# Changing a nanobody against a Blastopirellula protein

The target is a carboxypeptidase regulatory-like domain-containing protein from Blastopirellula.

Target sequence: MLRMTMWSAIALAAIAAIGCGGRTEKIVPVSGTVFVDGEPMKAGVDGFITLAPPSGRPAIGKIDGSTGRFTLTTYEEGDGAVVGTHEVSVTVNAIGRGGNPASLIPEKYQDLSTSGLTAKVDGPTDSLKIELEGPLKTNVKSYDPRALGDDPGF

Starting nanobody, numbered sequentially: QVKLEESGGGLVQAGRSLRLSCAASEHFFFIPMMGWFRQAPGKERESVAVINGGDGSTSYADSVKGRFTISRDNAKKTLYLQMNSLKPEDTAVYYCAALSAFSPSYYSWGQGTQVTVSS

Modelled complex:
């Protein structure tokens, strides 16, 4: 259960500015699906998606590994993303050699600077589409954590 | 950035058990992958056990399979390593590592805890 949405919201500077020179950012609910080669990203492992506006706080969502769906959070769980155009990154990893993360999608998508992905948020939506080119690695085997309790070696 | 603090290390006789703990500064929702690594004097740091929060899968070094168990307690934001049947070869500094959803390319590391196994 998430009690804290993020790393210590210590700098939660409520910018309740009446008559200030800045704009109050509008945050709208956003959910959607990540696709790989036109199919929902059913990686079998939960991933993460980040939408970063040109300035301000990014929105982050967990991508359900069975459906490819995500819901974005910026400040409070499920509140969405600011209106505007965002750079996007997507990660989904298995455990690789030497315990290192091994990406199930092309590694360029992991960083905002290399992903080449963008998304436009115009208003509330439950159908935002994030489209990646593959491959998507599926059926990547990991050790079953419960198997280590068995006495017989197999 | 995720902050990690290991505890539970110490001096222990071979054949005995020890449980390491790693407290994380963030909810595991934001930490898709965590693990234990170790570094013996004069050797490179090596993976001991890793857990993937995305599917619950684990990986163990061959040298610890059947003896060590990695687990997480989400409510306490704590990663554990149960180390049974300890051997002198397990002597090392043990590090907690976490892959944050906010900085997904590289592990963040704790300061380490010394485990010394005597004959």
């Amino acid at each position: 259960m998430l009690r804290m949405t993020m790393w210590s919201a210590i700098a939660l500077a409520a910018i309740a500015a009446i008559g200030c020179g800045g704009r109050t950012e509008k945050i709208v609910p956003v959910s959607g699906t990540v696709f790989v080669d036109g199919e929902p990203m059913k990686a079998g492992v939960d991933g993460f998606i980040t939408l970063a506006p040109p300035s301000g706080r990014p929105a982050i969502g967990k991508i359900d590994g069975s459906t490819g769906r995500f819901t974005l959070t910026t400040y409070e769980e499920g509140d969405g993303a600011v209106v505007g155009t965002h750079e996007v990154s997507v990660t989904v990893n298995a455990i690789g050699r030497g315990g290192n993360p091994a990406s199930l999608i092309p590694e360029k998508y992991q960083d905002l600077s290399t992903s080449g992905l963008t998304a436009k948020v115009d208003g509330p939506t439950d159908s935002l589409k994030i489209e990646l080119e593959g491959p998507l690695k599926t059926n990547v085997k990991s050790y079953d954590p419960r198997a280590l309790g068995d006495d017989p070696g197999f | 950035q995720v902050k990690l603090e290991e505890s539970g290390g110490g001096l222990v006789q071979a054949g005995r058990s020890l449980r390491l703990s790693c407290a994380a500064s963030e909810h595991f929702f934001f930490i898709p992958m965590m693990g234990w690594f170790r570094q013996a004097p004069g050797k490179e740091r090596e993976s001991v056990a890793v857990i993937n929060g995305g599917d619950g899968s684990t990986s163990y070094a061959d040298s610890v399979k059947g003896r060590f168990t990695i687990s997480r307690d989400n409510a306490k934001k704590t990663l554990y390593l149960q180390m049974n049947s300890l051997k002198p070869e397990d002597t090392a500094v043990y590090y907690c590592a976490a892959l944050s959803a906010f900085s997904p390319s590289y592990y963040s590391w704790g300061q380490g805890t010394q485990v010394t196994v005597s004959s």

All structures and effects on binding here are a prediction model's presumably reasonable guesses, not measurements.

## CDR3 and CDR1 at the target's strands

The first step was Phe102→Arg in CDR3, where the phenylalanine had rested on the target's Ile60. The variant was expected to be a stronger binder and became the current lead. Arginine's long side chain kept the Ile60 contact but brought a positive charge near the target's Arg57, so the contacts did not explain the gain.

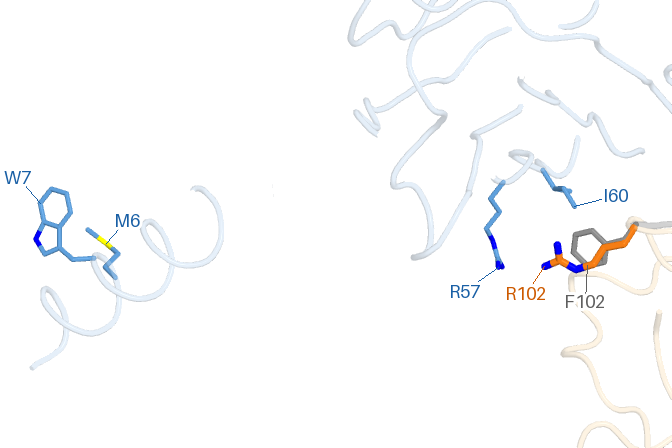
Phe102→Arg, with the old side chain gray, the new one orange, and target residues including Arg57 and Ile60 blue. In every panel, a dashed line is a polar contact in that particular model; the text follows the consensus of the predictions, so the two can differ.

Met33→Leu replaced a CDR1 residue that lay against the target's Asn93, Ile95 and Pro101. It scored far below the current lead. Leucine touched only Ile95 and Pro101, the binder shifted, and its Gly54 lost a backbone hydrogen bond to the target's Asp46. The branched side chain perhaps fitted these surroundings less easily than flexible methionine.

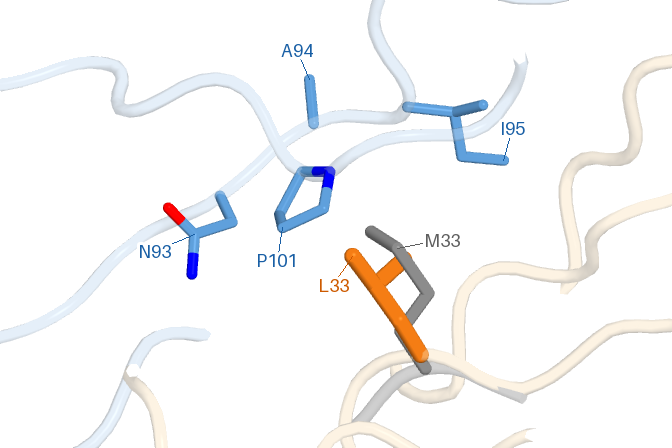
Met33→Leu near the target's Asn93, Ala94, Ile95 and Pro101.

Tyr107→Lys removed a CDR3 ring that sat on the target's Pro101 and hydrogen-bonded to the backbone of Gly99. The change was computed to be roughly neutral and was not kept. Lysine found no lasting partner, but the binder moved and its Tyr106 took over the hydrogen bond, which may have compensated.

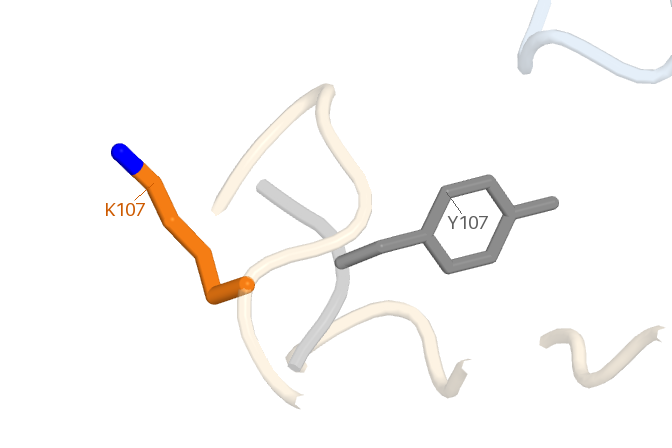
Tyr107→Lys, with the old binder laid onto the new pose and no target residue close enough to draw.

## The edges of the interface in CDR2 and CDR3

Thr58→Ser trimmed a CDR2 residue that only grazed the target's Ile95. It scored about level with the current lead, which stayed in place. Serine grazed Ile95 too, suggesting that the missing methyl group had contributed little.

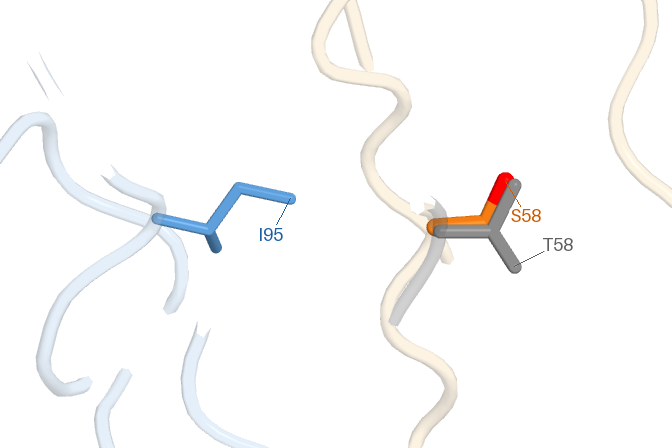
Thr58→Ser beside the target's Ile95.

Arg102→Lys put a different positive side chain at the position touching the target's Ile60, near Arg57. This was expected to hurt. Lysine formed a salt bridge with the target's Asp111, but the binder was displaced, losing the contacts of its Phe29 with Lys62 and its Ala101 with Phe48. The new charge pair apparently did not repay the lost packing.

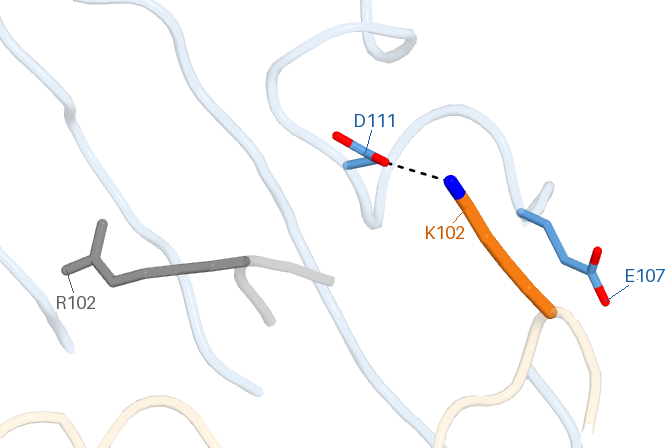
Arg102→Lys with the target's Glu107 and Asp111, the old binder laid onto the new pose.

Asp55→Gly + Pro104→Gly removed side chains that had leaned on the target's Val45 and Thr91, respectively. The pair made a weaker expected binder. Gly55 had no consistent contact, Gly104 only brushed the target's Thr91 and Gln110, and the binder shifted, breaking Gly54's bond to Asp46. Lost packing or looser loops at either site could have been responsible.

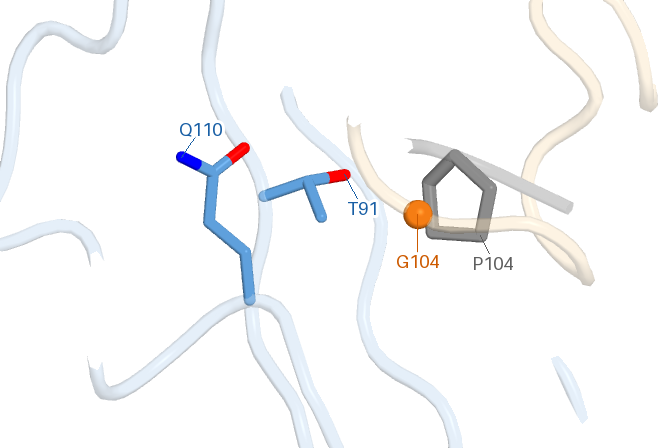
Pro104→Gly near the target's Thr91 and Gln110.

Gly54→Lys + Asp55→Glu enlarged two CDR2 neighbors, one bonded backbone to backbone with the target's Asp46 and the other touching Val45. By the model, this variant was far less likely to bind, and it could not be placed reliably on the target. The turn may need glycine's backbone freedom, though the two changes could not be separated.

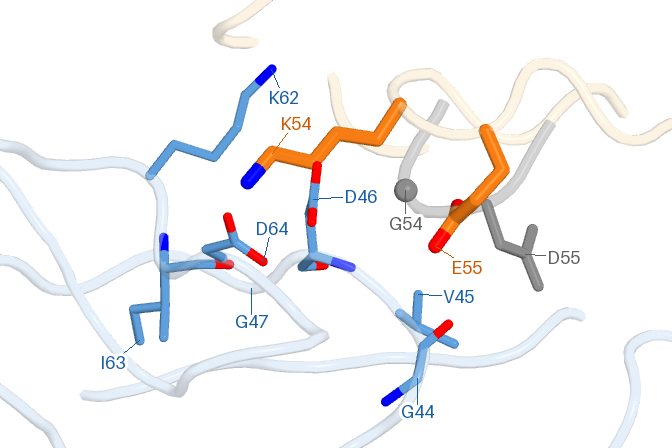
Gly54→Lys + Asp55→Glu laid onto the earlier pose, near the target's Val45, Asp46 and Lys62.

## CDR3 and CDR1 around the target's Pro101, Ile60 and Phe48

Leu99→Asn made a CDR3 residue polar where it had lain against the target's Pro101. The change was computed to be unfavorable. Asparagine hardly reached the proline, whose nonpolar ring probably suits a hydrocarbon partner better than an amide.

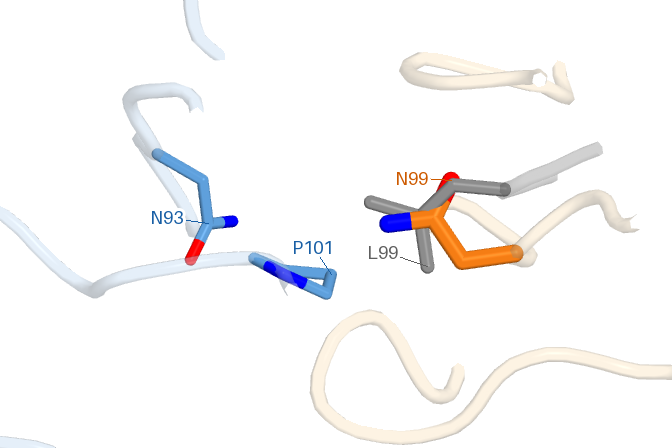
Leu99→Asn near the target's Asn93 and Pro101.

Arg102→Lys + Pro104→Asp altered the CDR3 residues resting on the target's Ile60 and Thr91. Together they scored below the current lead. In a shifted pose, lysine still touched Ile60, while aspartate met the target's Gln110 and approached Asp111, another negative residue. Repulsion may have contributed, but lysine alone had already been unfavorable.

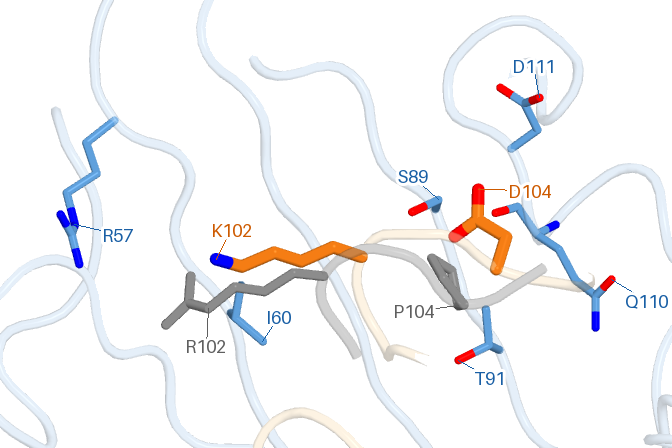
Arg102→Lys + Pro104→Asp among target residues including Arg57, Ile60, Thr91, Gln110 and Asp111.

Pro32→Ser + Met33→Leu changed adjacent CDR1 residues, the proline touching the target's Phe48 and the methionine touching Asn93, Ile95 and Pro101. The combination was expected to help, and it became the current lead. Serine only skimmed Phe48, leucine lay on Ile95 and Pro101, and the binder's Phe30 gained contact with Ile60. Since leucine alone had scored far lower, removing the rigid proline may have let the loop accommodate it. Serine alone was not tried.

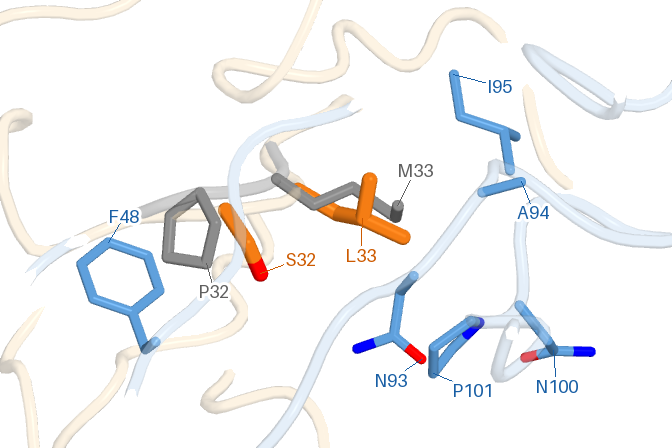
Pro32→Ser + Met33→Leu near the target's Phe48, Asn93, Ile95 and Pro101.

## The CDR2 turn and the contacts near the target's Ile60

Gly54→Tyr placed a large ring on the residue whose backbone bonded to the target's Asp46. The result was expected to be a much weaker binder. Tyrosine lay against Asp46 without that bond, and the binder moved, also losing Asn52's hydrogen bond to the target's Asn93 backbone. As with the earlier lysine, a bulky residue seemed ill suited to this close backbone approach.

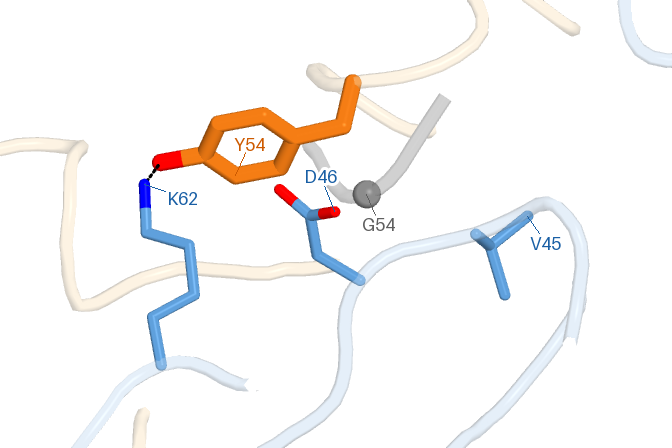
Gly54→Tyr beside the target's Val45, Asp46 and Lys62.

Arg102→Phe restored the starting residue where arginine touched the target's Ile60, close to Arg57. It scored far below the current lead. Phenylalanine still met Ile60, but the binder shifted and Gly54's bond to Asp46 broke. Arginine had now outscored both phenylalanine and lysine, suggesting that neither packing nor charge alone accounted for its advantage.

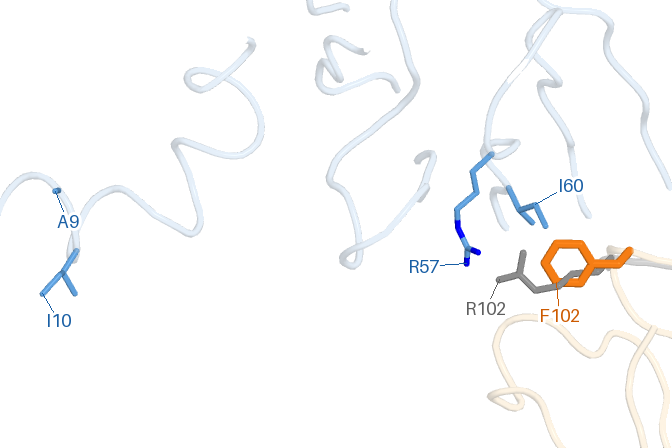
Arg102→Phe near the target's Ala9, Ile10, Arg57 and Ile60.

Phe30→Ile shrank a CDR1 side chain that reached the target's Ile10 and Ile60. By the model, binding became less likely. Isoleucine lost both contacts and made only a glancing one with Phe48, so the ring's greater reach probably mattered.

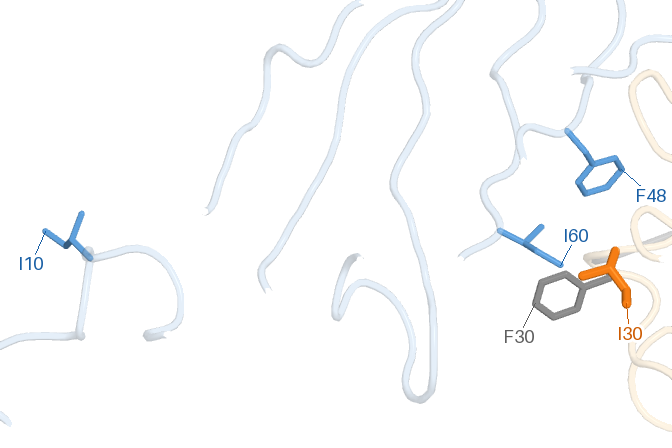
Phe30→Ile with the target's Ile10, Phe48 and Ile60.

Gly53→Phe added a ring at a CDR2 position with no persistent target contact. The change was computed to be favorable, and the variant became the current lead. Phenylalanine had no persistent contact either, leaving the gain unexplained, although it might have steadied the binder's own loops.

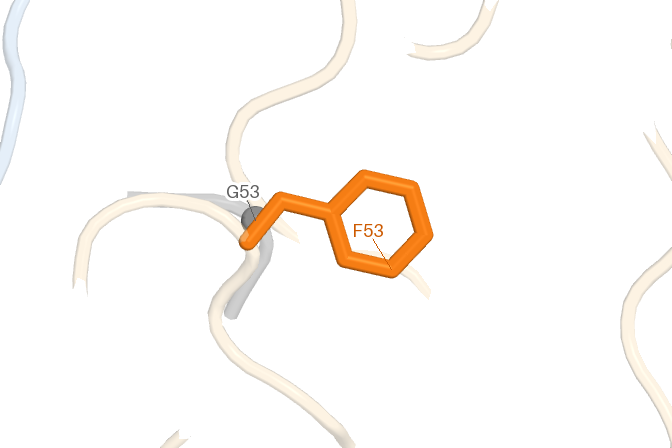
Gly53→Phe, with no target residue near enough to draw.

Ala101→Ile + Tyr107→Arg changed two CDR3 residues, the alanine resting on the target's Phe48 and the tyrosine engaging Gly99 and Pro101. The pair was expected to hurt. Isoleucine touched Phe48 and Ile60 and made a backbone hydrogen bond to Thr91, while arginine found no regular partner. The binder shifted and its Tyr106 again filled in, but its Ser32 left Phe48 and its Phe37 left Gly99. Lysine at 107 had been neutral, so isoleucine's bulk was a plausible but unproven cause.

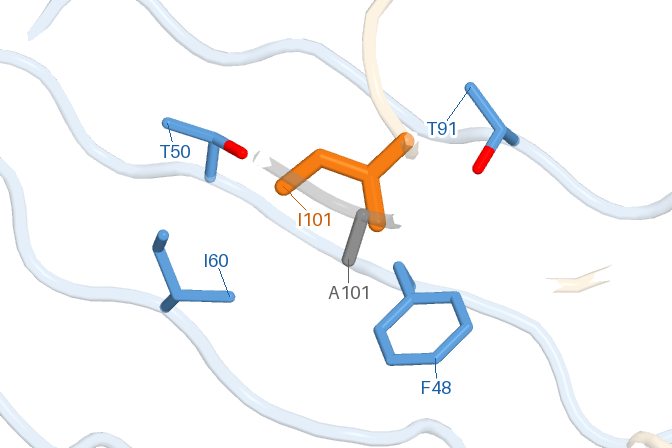
Ala101→Ile among the target's Phe48, Thr50, Ile60 and Thr91.

## What the target wants from a binder

The best design carried Pro32→Ser + Met33→Leu + Gly53→Phe + Phe102→Arg. It scored far above the starting nanobody, and its interface was predicted with confidence.

Its sequence: QVKLEESGGGLVQAGRSLRLSCAASEHFFFISLMGWFRQAPGKERESVAVINFGDGSTSYADSVKGRFTISRDNAKKTLYLQMNSLKPEDTAVYYCAALSARSPSYYSWGQGTQVTVSS

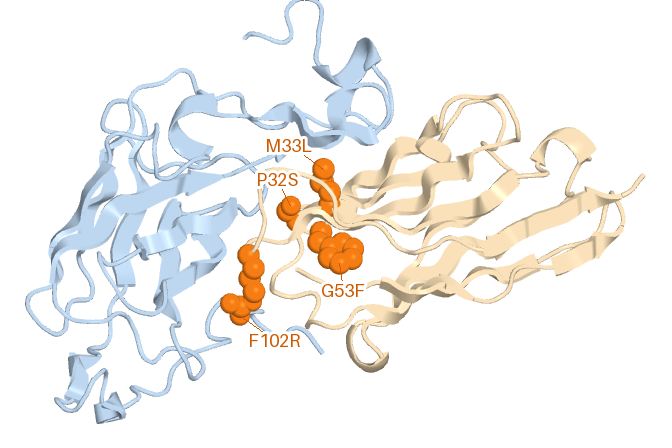
The final complex, with the target pale blue, the binder pale orange and the side chains that differ from the start as orange spheres.

The predictions favored nonpolar cover for the target's Ile95 and Pro101, supplied by the binder's Val50, Leu33 and Leu99, with Leu33 succeeding only alongside Ser32. The target's Phe48 was met by the small Ser32 and Ala101, and its Lys62 by Phe29. Near Ile60, the model preferred arginine at binder position 102 and phenylalanine over isoleucine at 30.

Hydrogen bonds to the target's backbone also carried the interface: Gly54 to Asp46, Asn52 to Asn93, and Tyr107 to Gly99, for which Tyr106 could stand in. Phenylalanine was favored at binder position 53 despite making no steady contact.

The predictions argued against bulky residues at binder position 54, a polar asparagine at 99, and lysine or phenylalanine at 102. They also favored leaving Asp55 and Pro104 in place, though these were changed only in pairs. Above all, they favored keeping the binder's pose, since no variant that shifted it scored above the current lead, even when it gained a salt bridge or hydrogen bond.